The target is a VRR-NUC domain containing protein from an uncultured Caudovirales phage.

Target sequence: MTPEGLVKKTIKAMLSHHKVYYTMPLGAGFGVAGVPDFLCCVDGVFLAVEAKAGKGKTTALQDRQLAAIQAAGGHALVIREKNINELEEKLIWIKQNSTALRR

Starting minibinder: MPLSPAAAAIAKKAAFSKKFMSDFLMELIERVEEFHHHHHSPEEEAEFEREIDREIKEAVPVFSAYLESQQ

Predicted structure:
């Protein structure tokens, strides 16, 4: 078990607690490069989550994917041990505002 | 219903900090690193991972309830 694996386990537990539909795309050489670790539907709102641990950084490909999601009207987070609280806060916020966000 | 010892410790930490899950997760990372300073059997590895999974699954609802109570 790695530090990033712990971050991913915690993200999964938070998403499951809030009954969020999510998928974790596999990059088996056929998908789009840099796709975030978690692609989520939170009360109809698109949320992407990239997991990192310690001093790990997003790659340029990952940054472009996160920016493209935001430009399309989705939400994107990079989550690590020090800011894991941001995910919970984002999930609560989306659920409180989901009708307005969906229109 | 009585909380498990792990859930009770988590509830106490939640009462002190909005950074609770960050502090909790940093502590878990330290425990994982300490566990791996020594060689363990596959069964010991699996038991450790089950305990970590249990603690995470117990912590998340407590923290979520705390944050919802703060709005």
């Amino acid at each position: 078990m790695t530090p990033e694996g712990l971050v991913k386990k915690t993200i999964k537990a938070m998403l499951s607690h809030h009954k969020v539909y999510y998928t974790m795309p596999l990059g088996a050489g056929f998908g789009v490069a840099g796709v975030p670790d978690f692609l989520c539907c939170v009360d109809g709102v698109f949320l992407a989550v990239e997991a990192k641990a310690g001093k790990g950084k997003t790659t340029a490909l990952q940054d472009r994917q996160l920016a493209a999601i935001q430009a399309a009207g989705g939400h994107a987070l990079v989550i690590r041990e020090k800011n894991i609280n941001e995910l919970e806060e984002k999930l609560i916020w989306i659920k409180q505002n989901s009708t307005a966000l969906r229109r | 219903m009585p909380l498990s010892p792990a859930a009770a410790a988590i509830a106490k930490k939640a009462a002190f900090s909005k950074k609770f899950m960050s502090d909790f997760l940093m502590e878990l990372i330290e425990r994982v690193e300490e566990f791996h300073h020594h060689h363990h059997s596959p069964e010991e590895e699996a038991e450790f991972e089950r305990e970590i999974d249990r603690e995470i699954k117990e912590a998340v609802p407590v923290f979520s309830a705390y944050l919802e109570s703060q709005q």

Everything said here about structures and binding comes from computed predictions, not measurements.

## Candidate 1

Problem: Are the binder edits p.Met26Ser and p.Leu67Met predicted to weaken binding?

Solution: No, they strengthen it in the model. In the binder's first helix, Met26 lies against target Glu81 and Lys82, while the smaller serine only grazes Glu81. In its second helix, Met67 keeps leucine's contact with target Glu88 and trades Ile92 for Glu89. These contacts do not clearly explain the gain. Both edits carry forward.

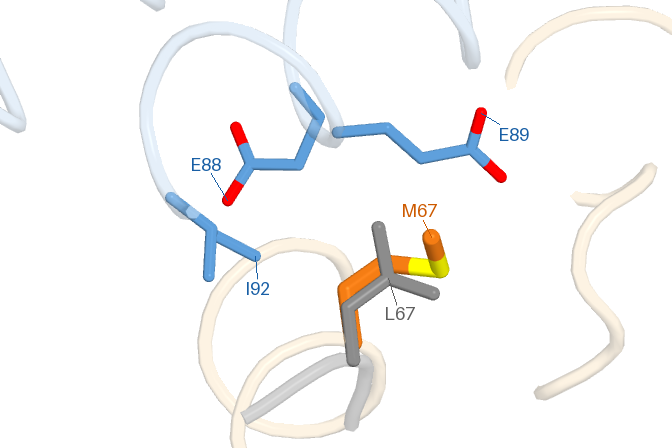
The edit p.Leu67Met beside target Glu88, Glu89 and Ile92, with the old side chain gray, the new one orange and target residues blue. In every panel, a dashed line is a polar contact in that particular model; only those that persist from model to model count as bonds in the text.

## Candidate 2

Problem: Do p.Ile29Leu and p.Asp53Asn do anything to predicted binding at all?

Solution: Yes, they weaken it greatly. In the best design so far, Ile29 in the first helix rests on target Pro3 and Glu81, and Asp53 in the second forms a salt bridge with target Lys9. The edits alter branching and remove a charge, but the variant has no reliable pose to show which matters.

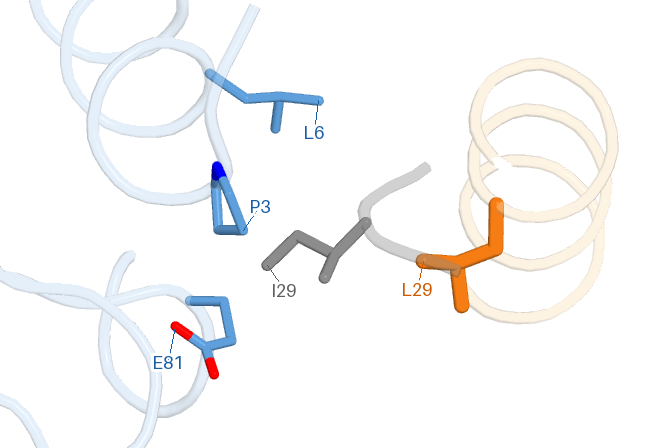
The edit p.Ile29Leu, overlaid on the earlier pose, near target Pro3, Leu6 and Glu81.

## Candidate 3

Problem: Is the variant with p.Met21Leu, p.Leu25Trp, p.Ile29Lys and p.Ile52Val expected to retain less affinity than the best design so far?

Solution: Yes, far less. Leu25, in the first helix, fits among target Leu6, Thr10, Glu81 and Ile84. Tryptophan reaches target Met14 but loses Leu6 and Glu81, and Lys29 loses target Pro3. Position 21 remains marginal, and Val52 still meets target Met1. Bulk and charge may disturb a snug patch.

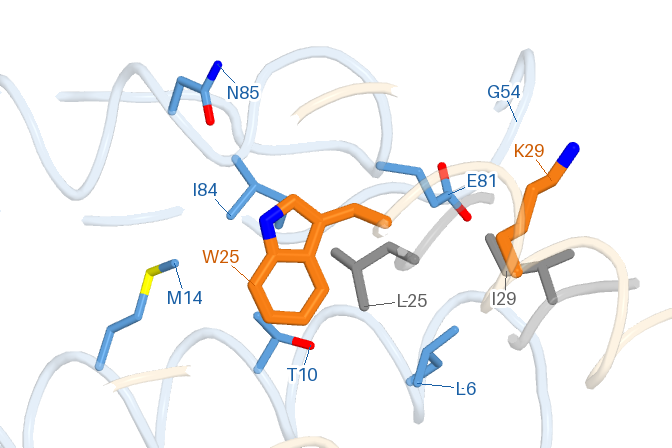
The edits p.Leu25Trp and p.Ile29Lys among target Leu6, Thr10, Met14, Glu81 and Ile84.

## Candidate 4

Problem: Do p.Val60Trp and p.Met67Arg, both in the second helix, weaken modelled binding?

Solution: Yes, severely. Valine sits against target Ala13, Met14 and His17. Tryptophan loses Ala13, and binder Ile56, Pro61 and Phe63 also lose contacts, suggesting that the ring is too large. Arg67 gives up target Glu89 and forms a salt bridge with Glu88, which does not rescue the pair.

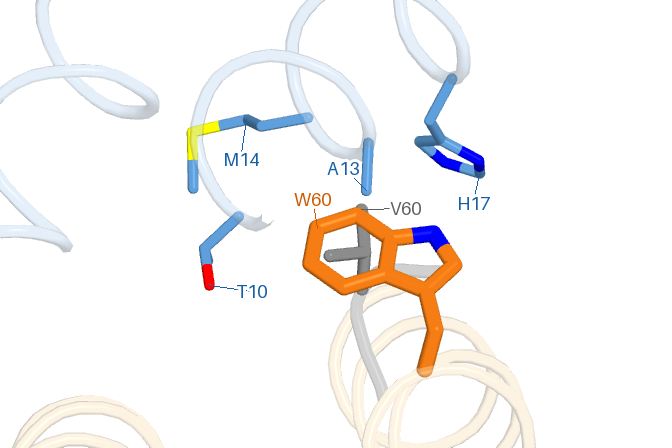
The edit p.Val60Trp beside target Ala13, Met14 and His17.

## Candidate 5

Problem: Do p.Lys19Arg and p.Leu25Asn make any difference to computed binding?

Solution: Yes, it becomes much weaker. Position 19 has no lasting target contact either way. Asn25 gains a hydrogen bond to target Thr10 but loses Leu6 and Ile84, so lost hydrophobic packing is the likelier cause.

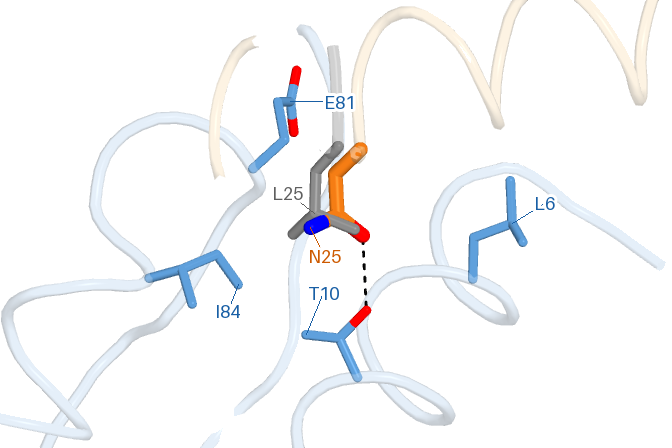
The edit p.Leu25Asn among target Leu6, Thr10, Glu81 and Ile84.

## Candidate 6

Problem: Does the variant with p.Lys18Asn and p.Asp53Tyr retain less predicted affinity?

Solution: Yes, much less. Lys18 in the first helix pairs with target Glu89, and Asp53 with target Lys9. Neutral replacements can form neither salt bridge, but with no dependable pose the cause stays uncertain.

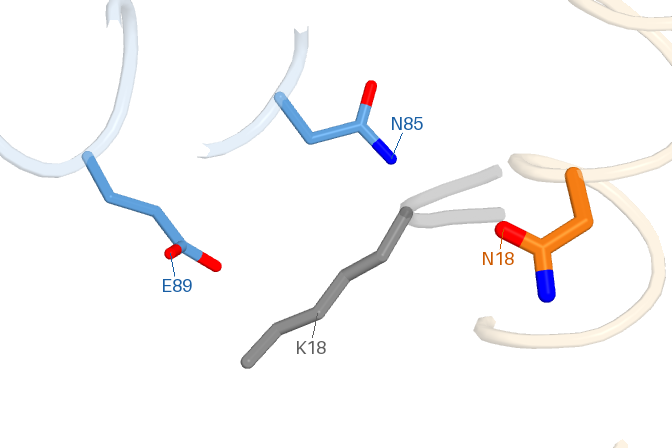
The edit p.Lys18Asn, overlaid on the earlier pose, near target Asn85 and Glu89.

## Candidate 7

Problem: Are p.Val32Ala and p.Phe63Asn expected to weaken binding?

Solution: No, they are predicted to strengthen it. Phe63, in the second helix, lies against polar target Asn85 and Glu88. Asparagine instead hydrogen-bonds to Asn85, plausibly a better match. In the first helix, Ala32 gives up valine's contact with target Met1 and just brushes Leu6. Binder Met21, Leu25 and Ile29 gain target Met14, Val7 and Leu6, respectively, so smaller side chains may let the helices settle. Both edits are kept.

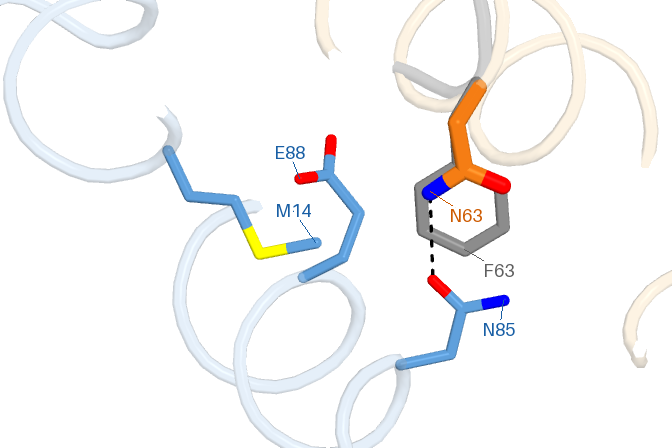
The edit p.Phe63Asn near target Met14, Asn85 and Glu88.

## Candidate 8

Problem: Do p.Asn63His and p.Met67Phe affect predicted binding at all?

Solution: Yes, they weaken it sharply. His63 keeps the hydrogen bond to target Asn85 and adds contact with Glu88, while Phe67 adds target Ile92 to methionine's partners. However, binder Met21 loses target Met14, and binder Glu68 loses Ile92. Two rings a turn apart may crowd this region.

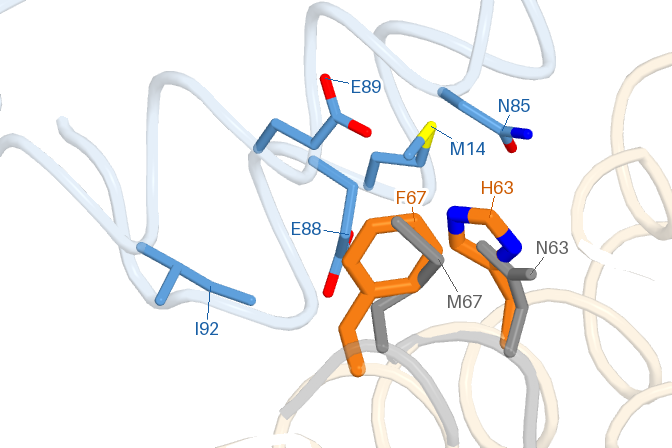
The edits p.Asn63His and p.Met67Phe beside target Asn85, Glu88, Glu89 and Ile92.

## Candidate 9

Problem: Is the variant with p.Leu25His and p.Pro61Ser predicted to hold less affinity?

Solution: Yes, far less. His25 keeps most of leucine's partners and hydrogen-bonds to the backbone of target Leu6, but loses Glu81. Nearby, binder Ser22 loses target Glu81 and Lys82. In the second helix, Ser61 only skims target His17, where proline rests. A polar ring in the largely hydrophobic patch seems the likelier problem.

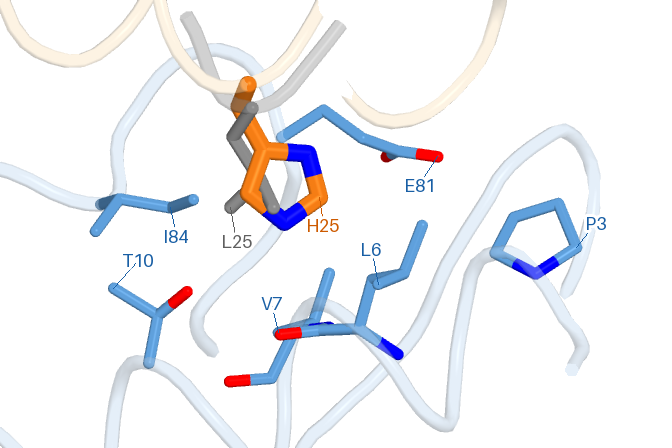
The edit p.Leu25His among target Leu6, Val7, Thr10, Glu81 and Ile84.

## Candidate 10

Problem: Do p.Phe48Trp and p.Asp53Trp, both in the second helix, weaken computed binding?

Solution: No, it looks about the same. Trp48 largely gives up phenylalanine's contact with target Met1. Trp53 exchanges the salt bridge to target Lys9 for packing against Lys9 and Ala13, which may compensate. That bridge thus appears replaceable here. Neither edit is kept.

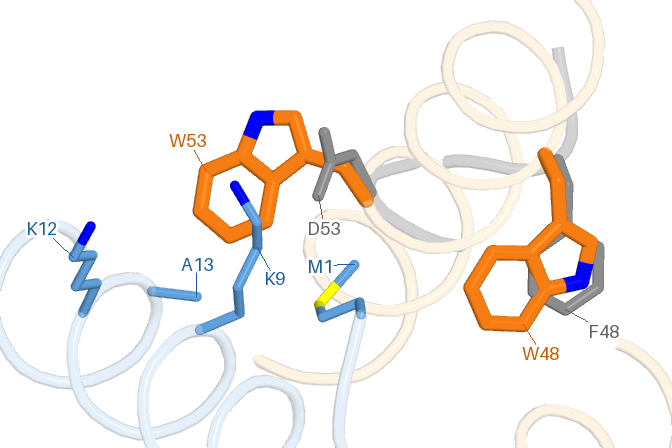
The edits p.Phe48Trp and p.Asp53Trp near target Met1, Lys9 and Ala13.

## Candidate 11

Problem: Do p.Ser22Asn, p.Leu28Glu, p.Phe48Ile and p.Glu49Asp do anything to modelled binding?

Solution: Yes, they weaken it greatly. Ser22 hydrogen-bonds to the backbone of target Glu81 and touches Lys82, a loop site that may have little spare room. Binder Leu28 grazes target Leu6, while binder Phe48 and Glu49 meet target Met1. The variant yields no trustworthy pose, so the cause is unresolved.

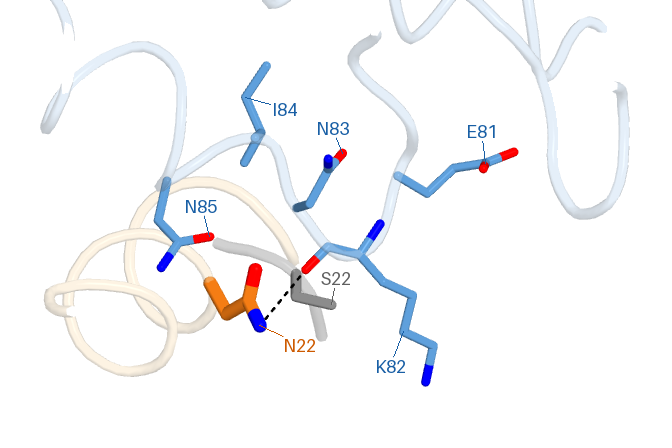
The edit p.Ser22Asn beside target Glu81, Lys82 and Asn85.

## Candidate 12

Problem: Is the variant with p.Pro5Ser, p.His36Glu, p.Pro61Ser and p.Glu68Leu expected to retain less affinity?

Solution: No, it is predicted to hold more. Glu68, late in the second helix, touches target Ile92 but sits near the like-charged target Glu88. Leucine keeps the contact and removes the likely repulsion. Ser61 eases away from target His17, which gains a hydrogen bond from binder Ser64. Glu36 preserves histidine's bond to the target Met1 backbone, and position 5 stays off the interface. No edit can take sole credit, and all four carry forward.

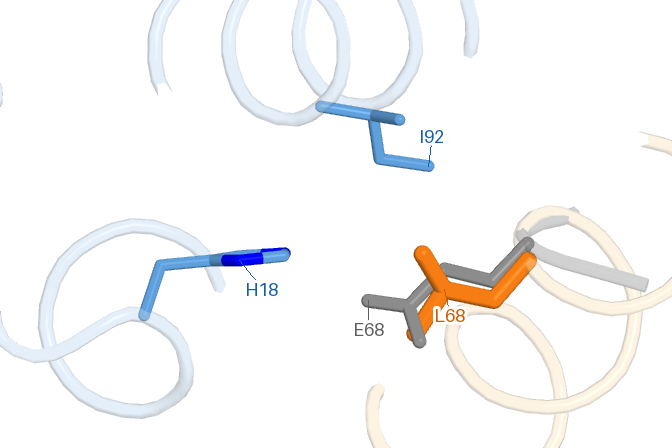
The edit p.Glu68Leu near target His18 and Ile92.

## Candidate 13

Problem: Are p.Lys13Arg and p.Arg31Asn predicted to weaken binding?

Solution: No, it looks essentially unaffected. Neither first-helix position holds a steady target contact before or after, which probably explains the tolerance. The best design so far stands.

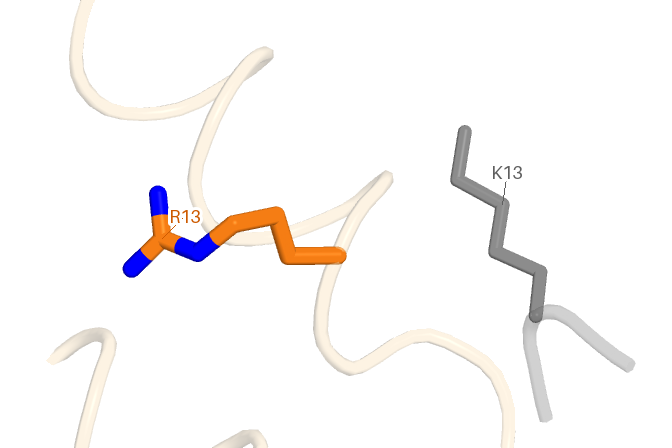
The edit p.Lys13Arg, with the old binder overlaid on the new pose and no target residue close enough to draw.

## Candidate 14

Problem: Do p.Ser22His, p.Leu25Tyr, p.Glu36Trp and p.Glu49Leu change computed binding at all?

Solution: Yes, it becomes far weaker. The pose shifts and all four positions lose steady contact, giving up the backbone bonds to target Glu81 and Met1, the patch around target Leu6, and Glu49's salt bridge to target Lys9. Three larger rings may keep the first helix from seating.

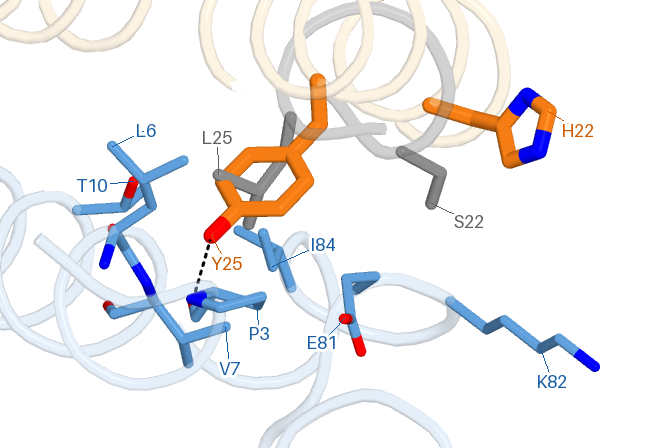
The edits p.Ser22His and p.Leu25Tyr near target Leu6, Thr10, Glu81, Lys82 and Ile84.

## Candidate 15

Problem: Does the variant with p.Ile29Glu, p.Glu36Tyr, p.Asn63His and p.Ser64Tyr retain less predicted affinity?

Solution: Yes, it retains less. Glu29 keeps isoleucine's partners but brings a negative charge close to target Glu81. Tyr36 trades its hydrogen bond to target Met1 for packing, as Tyr64 does with target His17 and Glu88. His63 bonds to target Glu88 instead of Asn85. Repulsion and lost hydrogen bonds may outweigh the added packing.

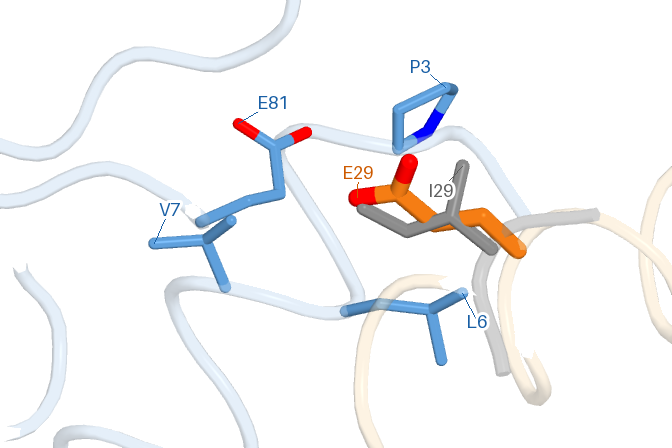
The edit p.Ile29Glu beside target Pro3, Leu6 and Glu81.

## Candidate 16

Problem: Are p.Leu25Asn and p.Glu49Leu expected to weaken binding?

Solution: Yes, by a wide margin. Asn25 again bonds to target Thr10 while losing Leu6, Val7 and Ile84. Leu49 keeps target Met1 but loses the salt bridge to Lys9. Both losses may contribute.

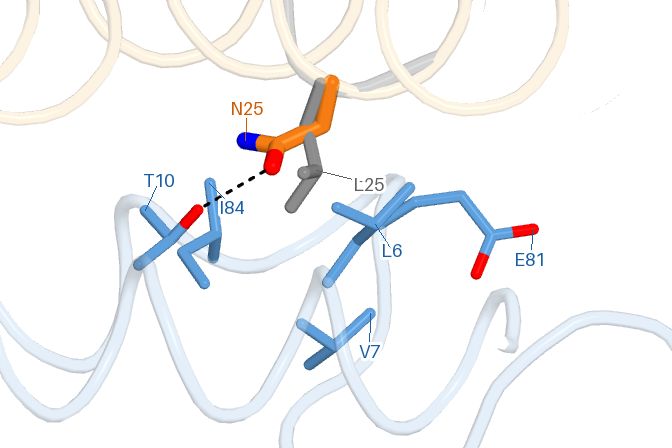
The edit p.Leu25Asn among target Leu6, Val7, Thr10, Glu81 and Ile84.

## What the predictions favor

The best design overall is candidate 12, with a confidently modelled interface and far better predicted binding than the start.

Final sequence: MPLSSAAAAIAKKAAFSKKFMSDFLSELIERAEEFEHHHHSPEEEAEFEREIDREIKEAVSVNSAYMLSQQ

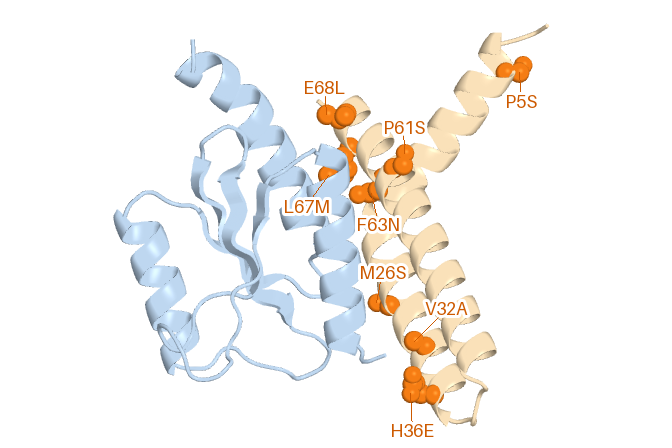
The final complex, with the target pale blue, the binder pale orange and side chains that differ from the start as orange spheres.

Because edits always come in groups, each preference is an inference. On the binder's first helix, the predictions favor aliphatic Leu25 and Ile29 against the patch formed by target Pro3, Leu6, Val7, Thr10, Glu81 and Ile84. Every candidate that replaces either fares worse. They also favor small Ser22 at the target Glu81 backbone, and a hydrogen-bonding side chain at binder position 36 for target Met1.

On the second helix, they favor acidic Glu49 facing target Lys9, while binder position 53 accepts aspartate or, alongside Trp48, tryptophan. Compact Val60 suits target Ala13, Met14 and His17. Small polar Asn63 and Ser64 suit target Asn85, His17 and Glu88, with flexible Met67 beside them and nonpolar Leu68 on target Ile92.

The predictions argue against rings at binder positions 22, 25, 60 and 63, polar side chains at 25, and negative charges close to target Glu81 or Glu88.